# A nanobody against the N-acyltransferase YncA

The starting design was a nanobody (VHH) modelled against YncA, an N-acyltransferase from Rhodobacterales. All structures were computed, and the effect of each edit was inferred from the predicted interface rather than measured. Residues are numbered sequentially along each chain.

Target sequence: MIRPATPDDAPALSAIWNRVIRETTSIFNATERSEAEIAEITLSGDPFFVWDESGVKGMARWFPFRGTDGYRHTVEHTILLAPGLQGRGVGQAMMQRLFETAREADKHVMVACVTAENTAGIAFHERMGFVRTGTMPEVGRKFGRWLDLAILQKRL

Starting nanobody: QVQLVESGGGLVQAGGSLRLSCGASGTDIPLHLMGWYRQASGKQRELVASITIDGQTVYADSVKGRFTISRDNAKNTVYLQMNSLKPEDTAVYYCKAKQRLGGLTYYYWGQGTQVTVSS

Backbone model:
């Protein structure tokens, strides 16, 4: 079930979030987040949801794309799912909740920043109505190699 | 322009106490989230404690039971009471605040105050 994240979810969120940081290029940052930082993010006031299925198995949130007033109607998002949820519509349901809450907040565009090598993630976002608008070559560095970033956006 | 000014840092013996204050100027609207980060020499800045306008708190594990965050919404001021200080608490302590205004989110940082805990 989809519900708002709470600070008590921080240990489970830490497990999901930091595994992606440690093991994948889906997040270019290599520094793991502490449970306290994650708990603080759940209290930030930006929409932050969990998929709760006998424990937290996924997260999705949206937040400002850039911090200046000209971008006030543009947000970006993060969606991270534990392994084993593919093919069950969980990602779609979580993304629909993000779209609903972003529309309610008068947002016009949602941006997805996806590592270019994550072809399944790009395809997922395209199925959700995102359009690929560009690729930024070699803007990330992780595991000793340069990484490209795919930029996608959706009109909300 | 919101500006954050820290005070209360200094030199203290291990086991001692300090109280940090951070006042916000440039707005009468209470800030949504206020908190403290610290950066020890050669390390990344890390969260110490945060408090919402409603009084919900978050603490780093390394400071639970020793540090207490509180705020005075009328003064837009956040406090950090630091007890049972240890040498590993030595760092520059930065105040951080988040403001939500007109559908935008703004983040502010103070200039930092040095806390040094000697053996």
């Amino acid at each position: 079930m989809i519900r708002p994240a709470t600070p008590d979810d921080a240990p489970a969120l830490s497990a999901i979030w930091n595994r992606v940081i440690r093991e994948t290029t889906s997040i270019f940052n290599a520094t793991e987040r502490s449970e306290a930082e994650i708990a603080e993010i759940t209290l930030s006031g930006d929409p932050f949801f969990v998929w709760d299925e006998s424990g937290v198995k996924g997260m999705a949130r949206w937040f400002p794309f850039r911090g200046t007033d000209g971008y006030r109607h543009t947000v970006e998002h993060t969606i991270l799912l534990a392994p084993g949820l593919q093919g069950r519509g969980v990602g779609q349901a979580m993304m629909q909740r993000l779209f609903e809450t972003a529309r309610e907040a008068d947002k016009h565009v949602m941006v997805a920043c996806v590592t270019a090598e994550n072809t399944a993630g790009i395809a997922f976002h395209e199925r959700m109505g995102f359009v690929r608008t560009g690729t930024m070559p070699e803007v990330g560095r992780k595991f000793g190699r340069w990484l490209d970033l795919a930029i996608l956006q959706k009109r909300l | 322009q919101v500006q954050l000014v820290e005070s209360g840092g200094g030199l203290v013996q291990a086991g001692g106490s300090l109280r940090l204050s951070c006042g916000a100027s440039g707005t009468d609207i209470p800030l949504h989230l206020m908190g403290w980060y610290r950066q020890a020499s050669g390390k990344q800045r890390e969260l110490v404690a945060s408090i919402t306008i409603d009084g919900q708190t978050v603490y780093a594990d390394s400071v639970k039971g020793r540090f207490t965050i509180s705020r005075d919404n009328a003064k837009n001021t956040v406090y950090l009471q630091m007890n049972s200080l240890k040498p590993e608490d030595t760092a520059v302590y930065y105040c951080k605040a988040k403001q939500r205004l007109g559908g935008l989110t703004y983040y502010y940082w103070g200039q930092g105050t040095q806390v040094t805990v000697s053996s």

The binder lay along a target helix and reached into the neighbouring loops. Its Y37 and S50 hydrogen-bonded to target E40, with L33 and L47 packed alongside. In CDR2, T52 and Q56 rested on target L43, and V58 on A36 and A39. H32 of CDR1 hydrogen-bonded to the backbone of target L43 and S44. In CDR3, K98 and R100 formed salt bridges with target D46, while L104 lay against D69 and R72. Each mutant was built on, and compared with, the best design so far, called the template.

## 1. I53V+T105A

I53V+T105A left the nanobody a stronger predicted binder. Position 53, in CDR2, made no steady target contact with either side chain. In CDR3, T105 had grazed target D46, P64 and G67, whereas the smaller alanine only brushed P64. Binder K98 also stopped packing against target S44. These small changes did not explain the gain, and neither edit was tested alone. Both entered the template.

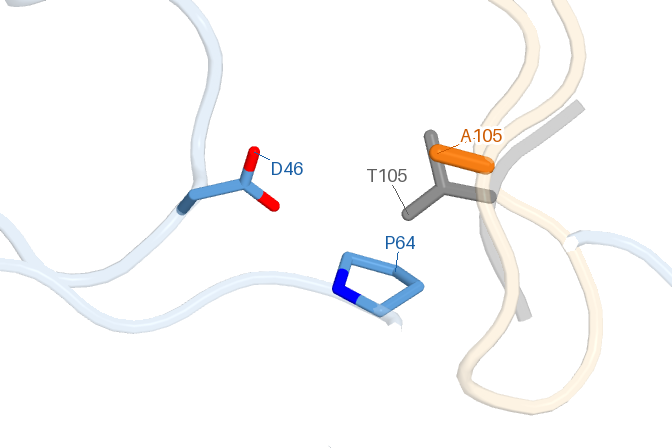
T105A beside target D46 and P64, with the old side chain in gray, the new one in orange and target residues in blue. These views use one predicted model apiece and draw its polar contacts as dashes; only those that persist from model to model count as bonds in the text.

## 2. Y106F

In simulations of the complex, the Y106F mutant bound about as favorably as the template. This CDR3 residue skimmed target G67 with or without its hydroxyl, which therefore seemed to contribute little. The template kept tyrosine.

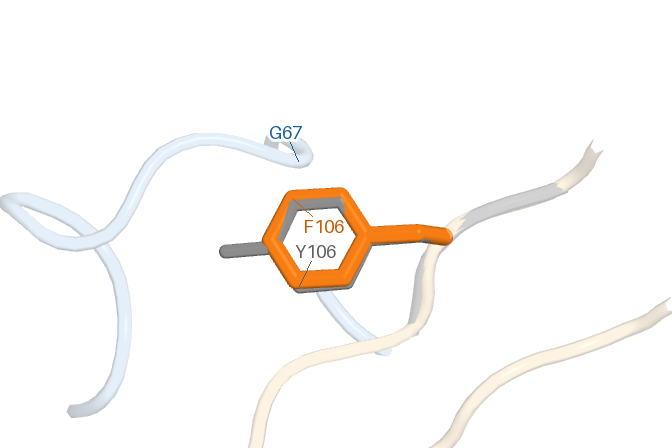
Y106F beside target G67.

## 3. S50N+Q56R

When S50N+Q56R was introduced, the predicted complex was far weaker. Binder S50 had hydrogen-bonded to target E40 and packed against it, while Q56 had lain on L43. The mutant could not be placed reliably, so its contacts were unknown. Asparagine may have been too large for the serine's position, or arginine ill-suited to a leucine surface. Both edits were discarded.

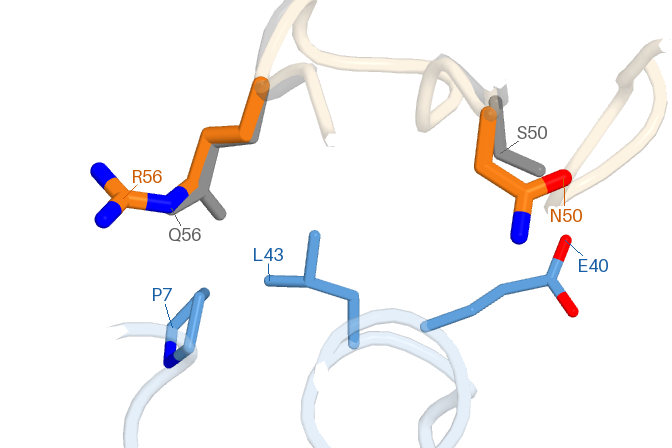
S50N+Q56R laid onto the template's pose, with target P7, E40 and L43.

## 4. T52I+G102R

With T52I+G102R, modelled target binding was enhanced. Position 52 packed against target L43 before and after, but isoleucine replaced a hydroxyl with hydrocarbon, a plausible improvement beside a leucine. In CDR3, G102 had only grazed target R72, and the new arginine brought a like charge close to it. Chemistry thus pointed toward T52I, although this pair could not establish which edit helped. Both were carried forward.

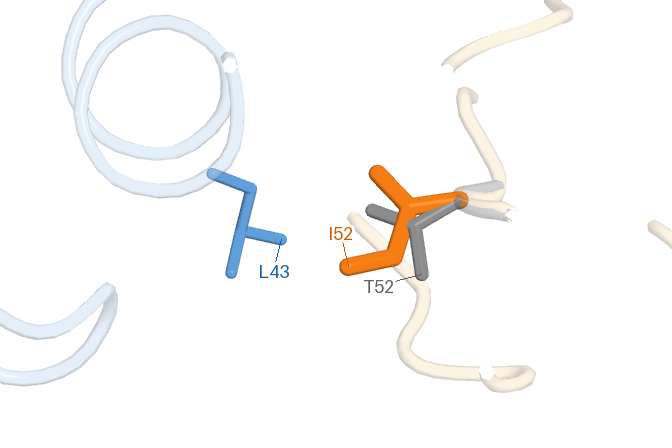
T52I beside target L43.

## 5. R100H+Y106F

With R100H+Y106F installed, the nanobody was predicted to be an inferior binder. Binder R100 had packed on target G45 and hydrogen-bonded to its backbone. Histidine kept the packing but bonded to the S44 backbone instead, while F106 still brushed G67. Since Y106F had been neutral on an earlier template, R100H was the likelier cause. A shorter, mostly uncharged side chain may have been less suited to the loop bearing the acidic D46. Neither edit was kept.

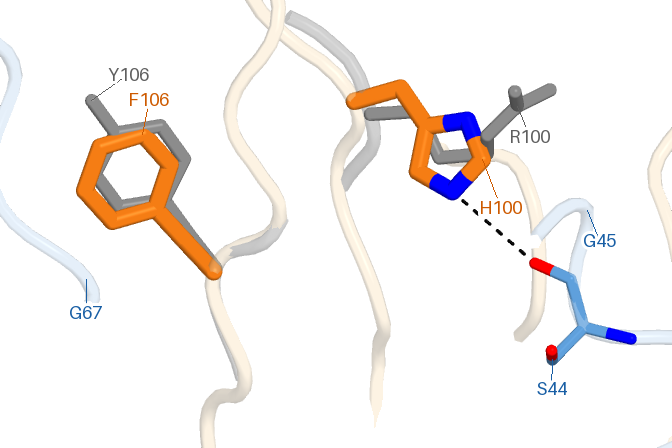
R100H+Y106F with target S44, G45 and G67.

## 6. I29H

When I29H was put into the binder, predicted affinity held. Neither residue at this CDR1 position contacted the target steadily, consistent with its tolerating a change in polarity. Binder K98 regained its packing on target S44 without evident benefit. The template was unchanged.

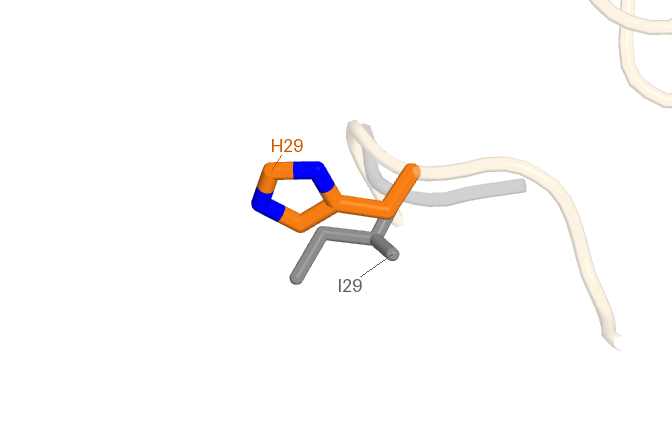
I29H, with no target residue close enough to be drawn.

## 7. V58E+K96N

V58E+K96N left the nanobody a much weaker binder in the model. In the template, V58 covered target A36 and A39, and K96, at the base of CDR3, formed a salt bridge with E40. No dependable binding arrangement emerged for the mutant. Glutamate would have brought a charge to a small nonpolar patch on an already acidic helix, and asparagine would have removed a positive partner of E40. Either could have accounted for the loss, and both were dropped.

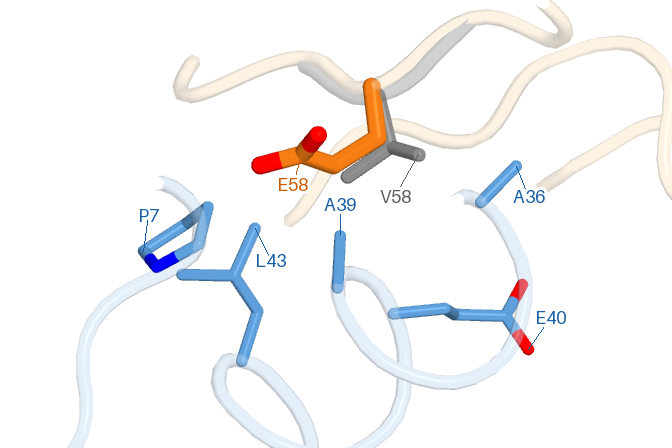
V58E laid onto the template's pose, with target P7, A36, A39, E40 and L43.

## 8. I52A+T57P

In simulations, the I52A+T57P mutant bound far less favorably than the template. A52 still met target L43, though with a much smaller side chain, and P57 lost the threonine's glancing contact with it. Binder H32 also lost its packing on target S44 and its hydrogen bonds to the L43 and S44 backbone. New contacts from binder L33 and K98 to S44 did not compensate. Reduced bulk or a proline-distorted CDR2 may have shifted the interface. Neither edit was retained.

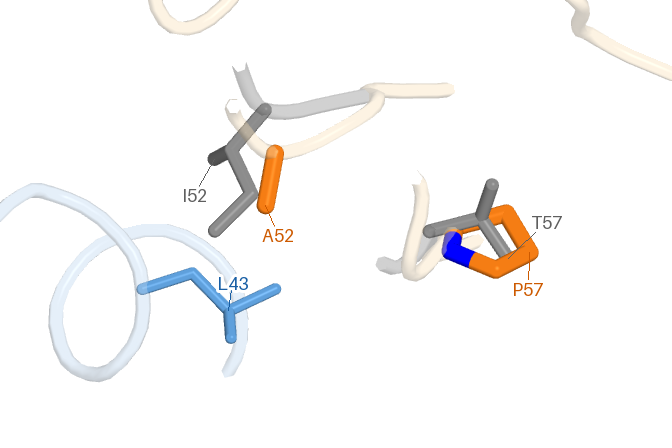
I52A+T57P beside target L43.

## 9. K98L

When K98L was introduced, the modelled complex was tighter. The CDR3 lysine had formed a salt bridge with target D46 and a hydrogen bond to the S44 backbone. Leucine gave up both and packed against S44, while binder R100 moved its hydrogen bond from the backbone of G45 to that of S44. Nonpolar packing may have been worth more here than lysine's polar bonds, which must offset the cost of stripping water from a charge. K98L joined the template.

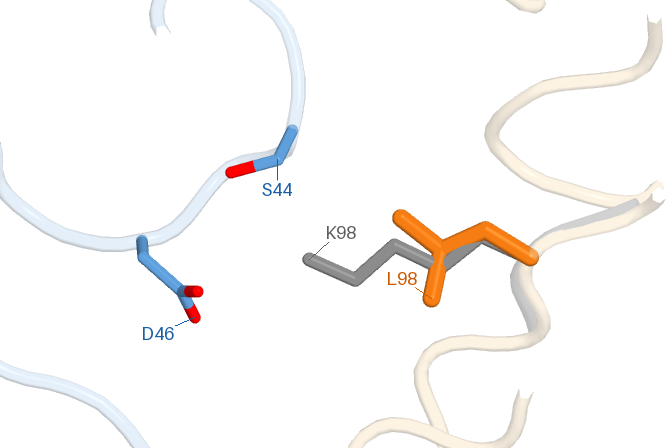
K98L with target S44 and D46.

## 10. L31F

With L31F, computed target binding was preserved. Neither leucine nor phenylalanine at this CDR1 position made steady contact, so the larger ring apparently had nothing to engage. Binder L47 lost its packing on target E37 at no clear cost. The template kept leucine.

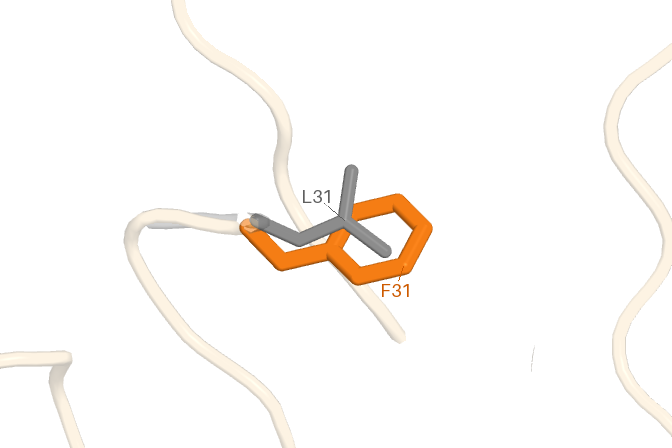
L31F, with no target residue near enough to be shown.

## 11. I52F

With I52F installed, the nanobody was expected to be an inferior binder. Phenylalanine kept the contact with target L43 and also reached E40, while binder L47 lost its packing on E37. The ring may have crowded E40 and its surrounding partners. Together with the threonine and alanine designs, this suggested a preference for a medium-sized hydrophobic residue, although only this comparison isolated position 52. Isoleucine stayed.

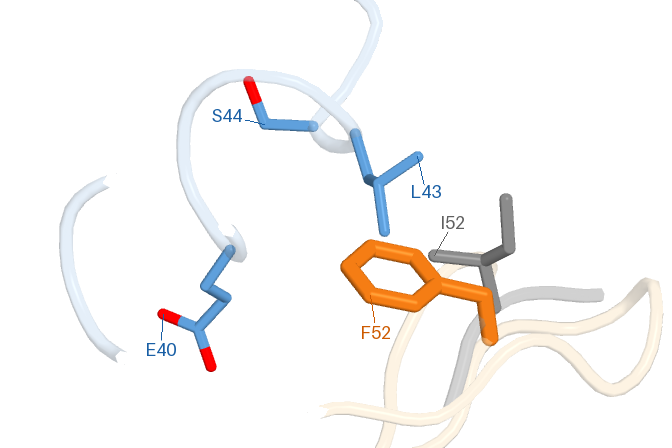
I52F with target E40, L43 and S44.

## 12. L104I+Y107F

When L104I+Y107F was put into CDR3, predicted affinity fell. Binder L104 had rested on target T68, D69 and R72, whereas isoleucine kept only the last two. F107 also lost the tyrosine's slight contact with target S44. Branching nearer the backbone may have made isoleucine a poorer fit to the loop, but the missing hydroxyl could also have mattered. The pair was set aside.

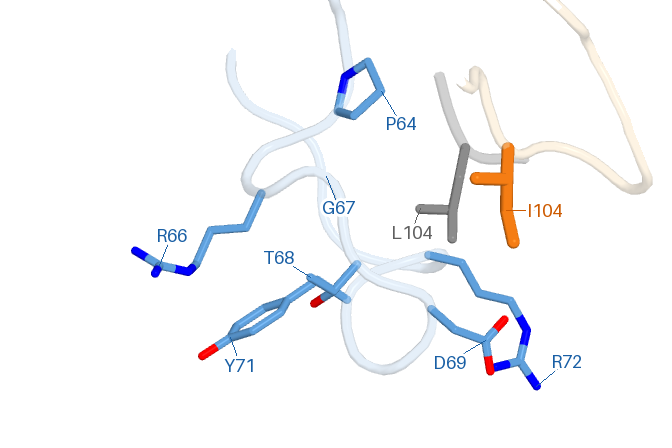
L104I beside target P64, R66, G67, T68, D69, Y71 and R72.

## 13. L33F+R100G

L33F+R100G left the nanobody a far weaker predicted binder. Binder L33 had packed against target E40. R100 had hydrogen-bonded to the S44 backbone, rested on G45 and formed a salt bridge with D46. The mutant's position on the target was too uncertain to assign contacts. Glycine removed the arginine side chain and probably loosened CDR3, while phenylalanine may have crowded E40. Their contributions could not be separated, and neither was kept.

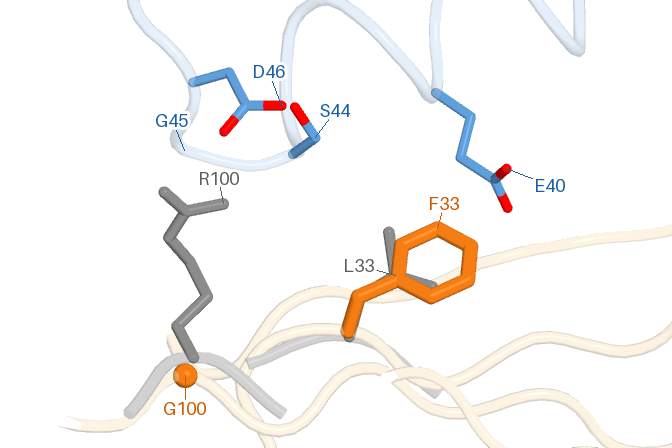
L33F+R100G laid onto the template's pose, with target E40, S44, G45 and D46.

## 14. R102Q

In simulations, the R102Q mutant bound about as favorably as the template. Both binder residues hydrogen-bonded through their backbone to target R72. Glutamine removed the pairing of like charges without a clear gain, suggesting that side-chain charge mattered little here. Arginine remained.

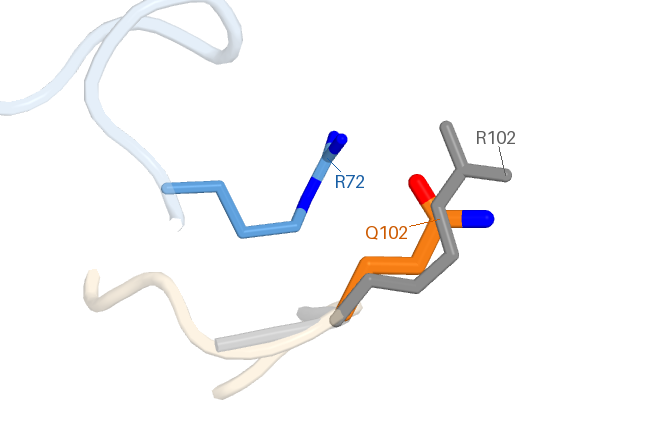
R102Q beside target R72.

## 15. K96D

When K96D was introduced, the computed complex was far weaker. The binder's salt bridge with target E40 gave way to two negative charges close together. Lost attraction and added repulsion probably both contributed, in keeping with the earlier mutant containing K96N. The template kept lysine.

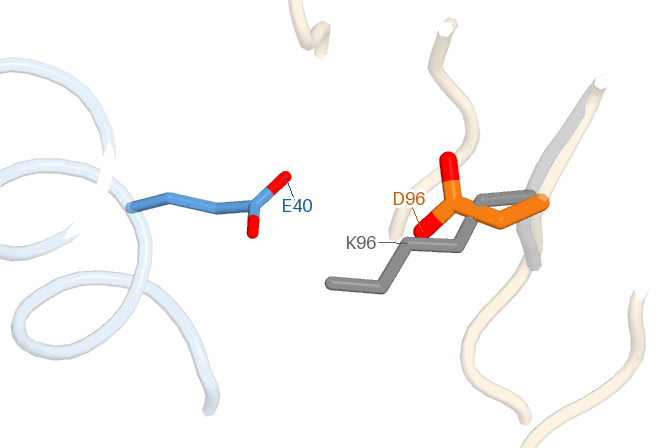
K96D beside target E40.

## The final design and the target's preferences

The best design was mutant 9, carrying T52I+I53V+K98L+G102R+T105A. Its interface was modelled with confidence, and its predicted binding was far better than that of the starting design.

Final nanobody: QVQLVESGGGLVQAGGSLRLSCGASGTDIPLHLMGWYRQASGKQRELVASIIVDGQTVYADSVKGRFTISRDNAKNTVYLQMNSLKPEDTAVYYCKALQRLRGLAYYYWGQGTQVTVSS

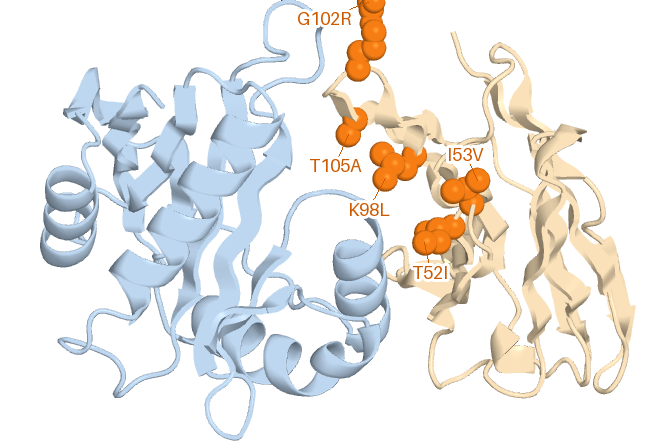
The final complex, with the target in pale blue, the binder in pale orange and side chains differing from the start as orange spheres.

The predictions favored an interface centred on target E40, with a positive partner at binder position 96, hydrogen bonds from Y37 and S50, and packing from L33 and L47. Along the same helix, they favored nonpolar side chains: valine at 58 over target A36 and A39, isoleucine at 52 against L43, and leucine rather than lysine at 98 against S44. Binder H32 and R100 held the backbone at the helix end, with R100 also pairing with target D46. L104 covered the loop at target T68, D69 and R72. Support for S50, V58, L33, R100 and L104 came from paired edits, and H32, Y37 and L47 were never varied. Positions 29, 31, 102 and 106 each tolerated a single substitution.

The predictions argued most clearly against a negative charge at 96 and, less strongly, an aromatic ring at 52. More tentatively, they disfavored shortening R100, enlarging 33 or 50, placing a charge at 56 or 58, and combining a small residue at 52 with proline at 57.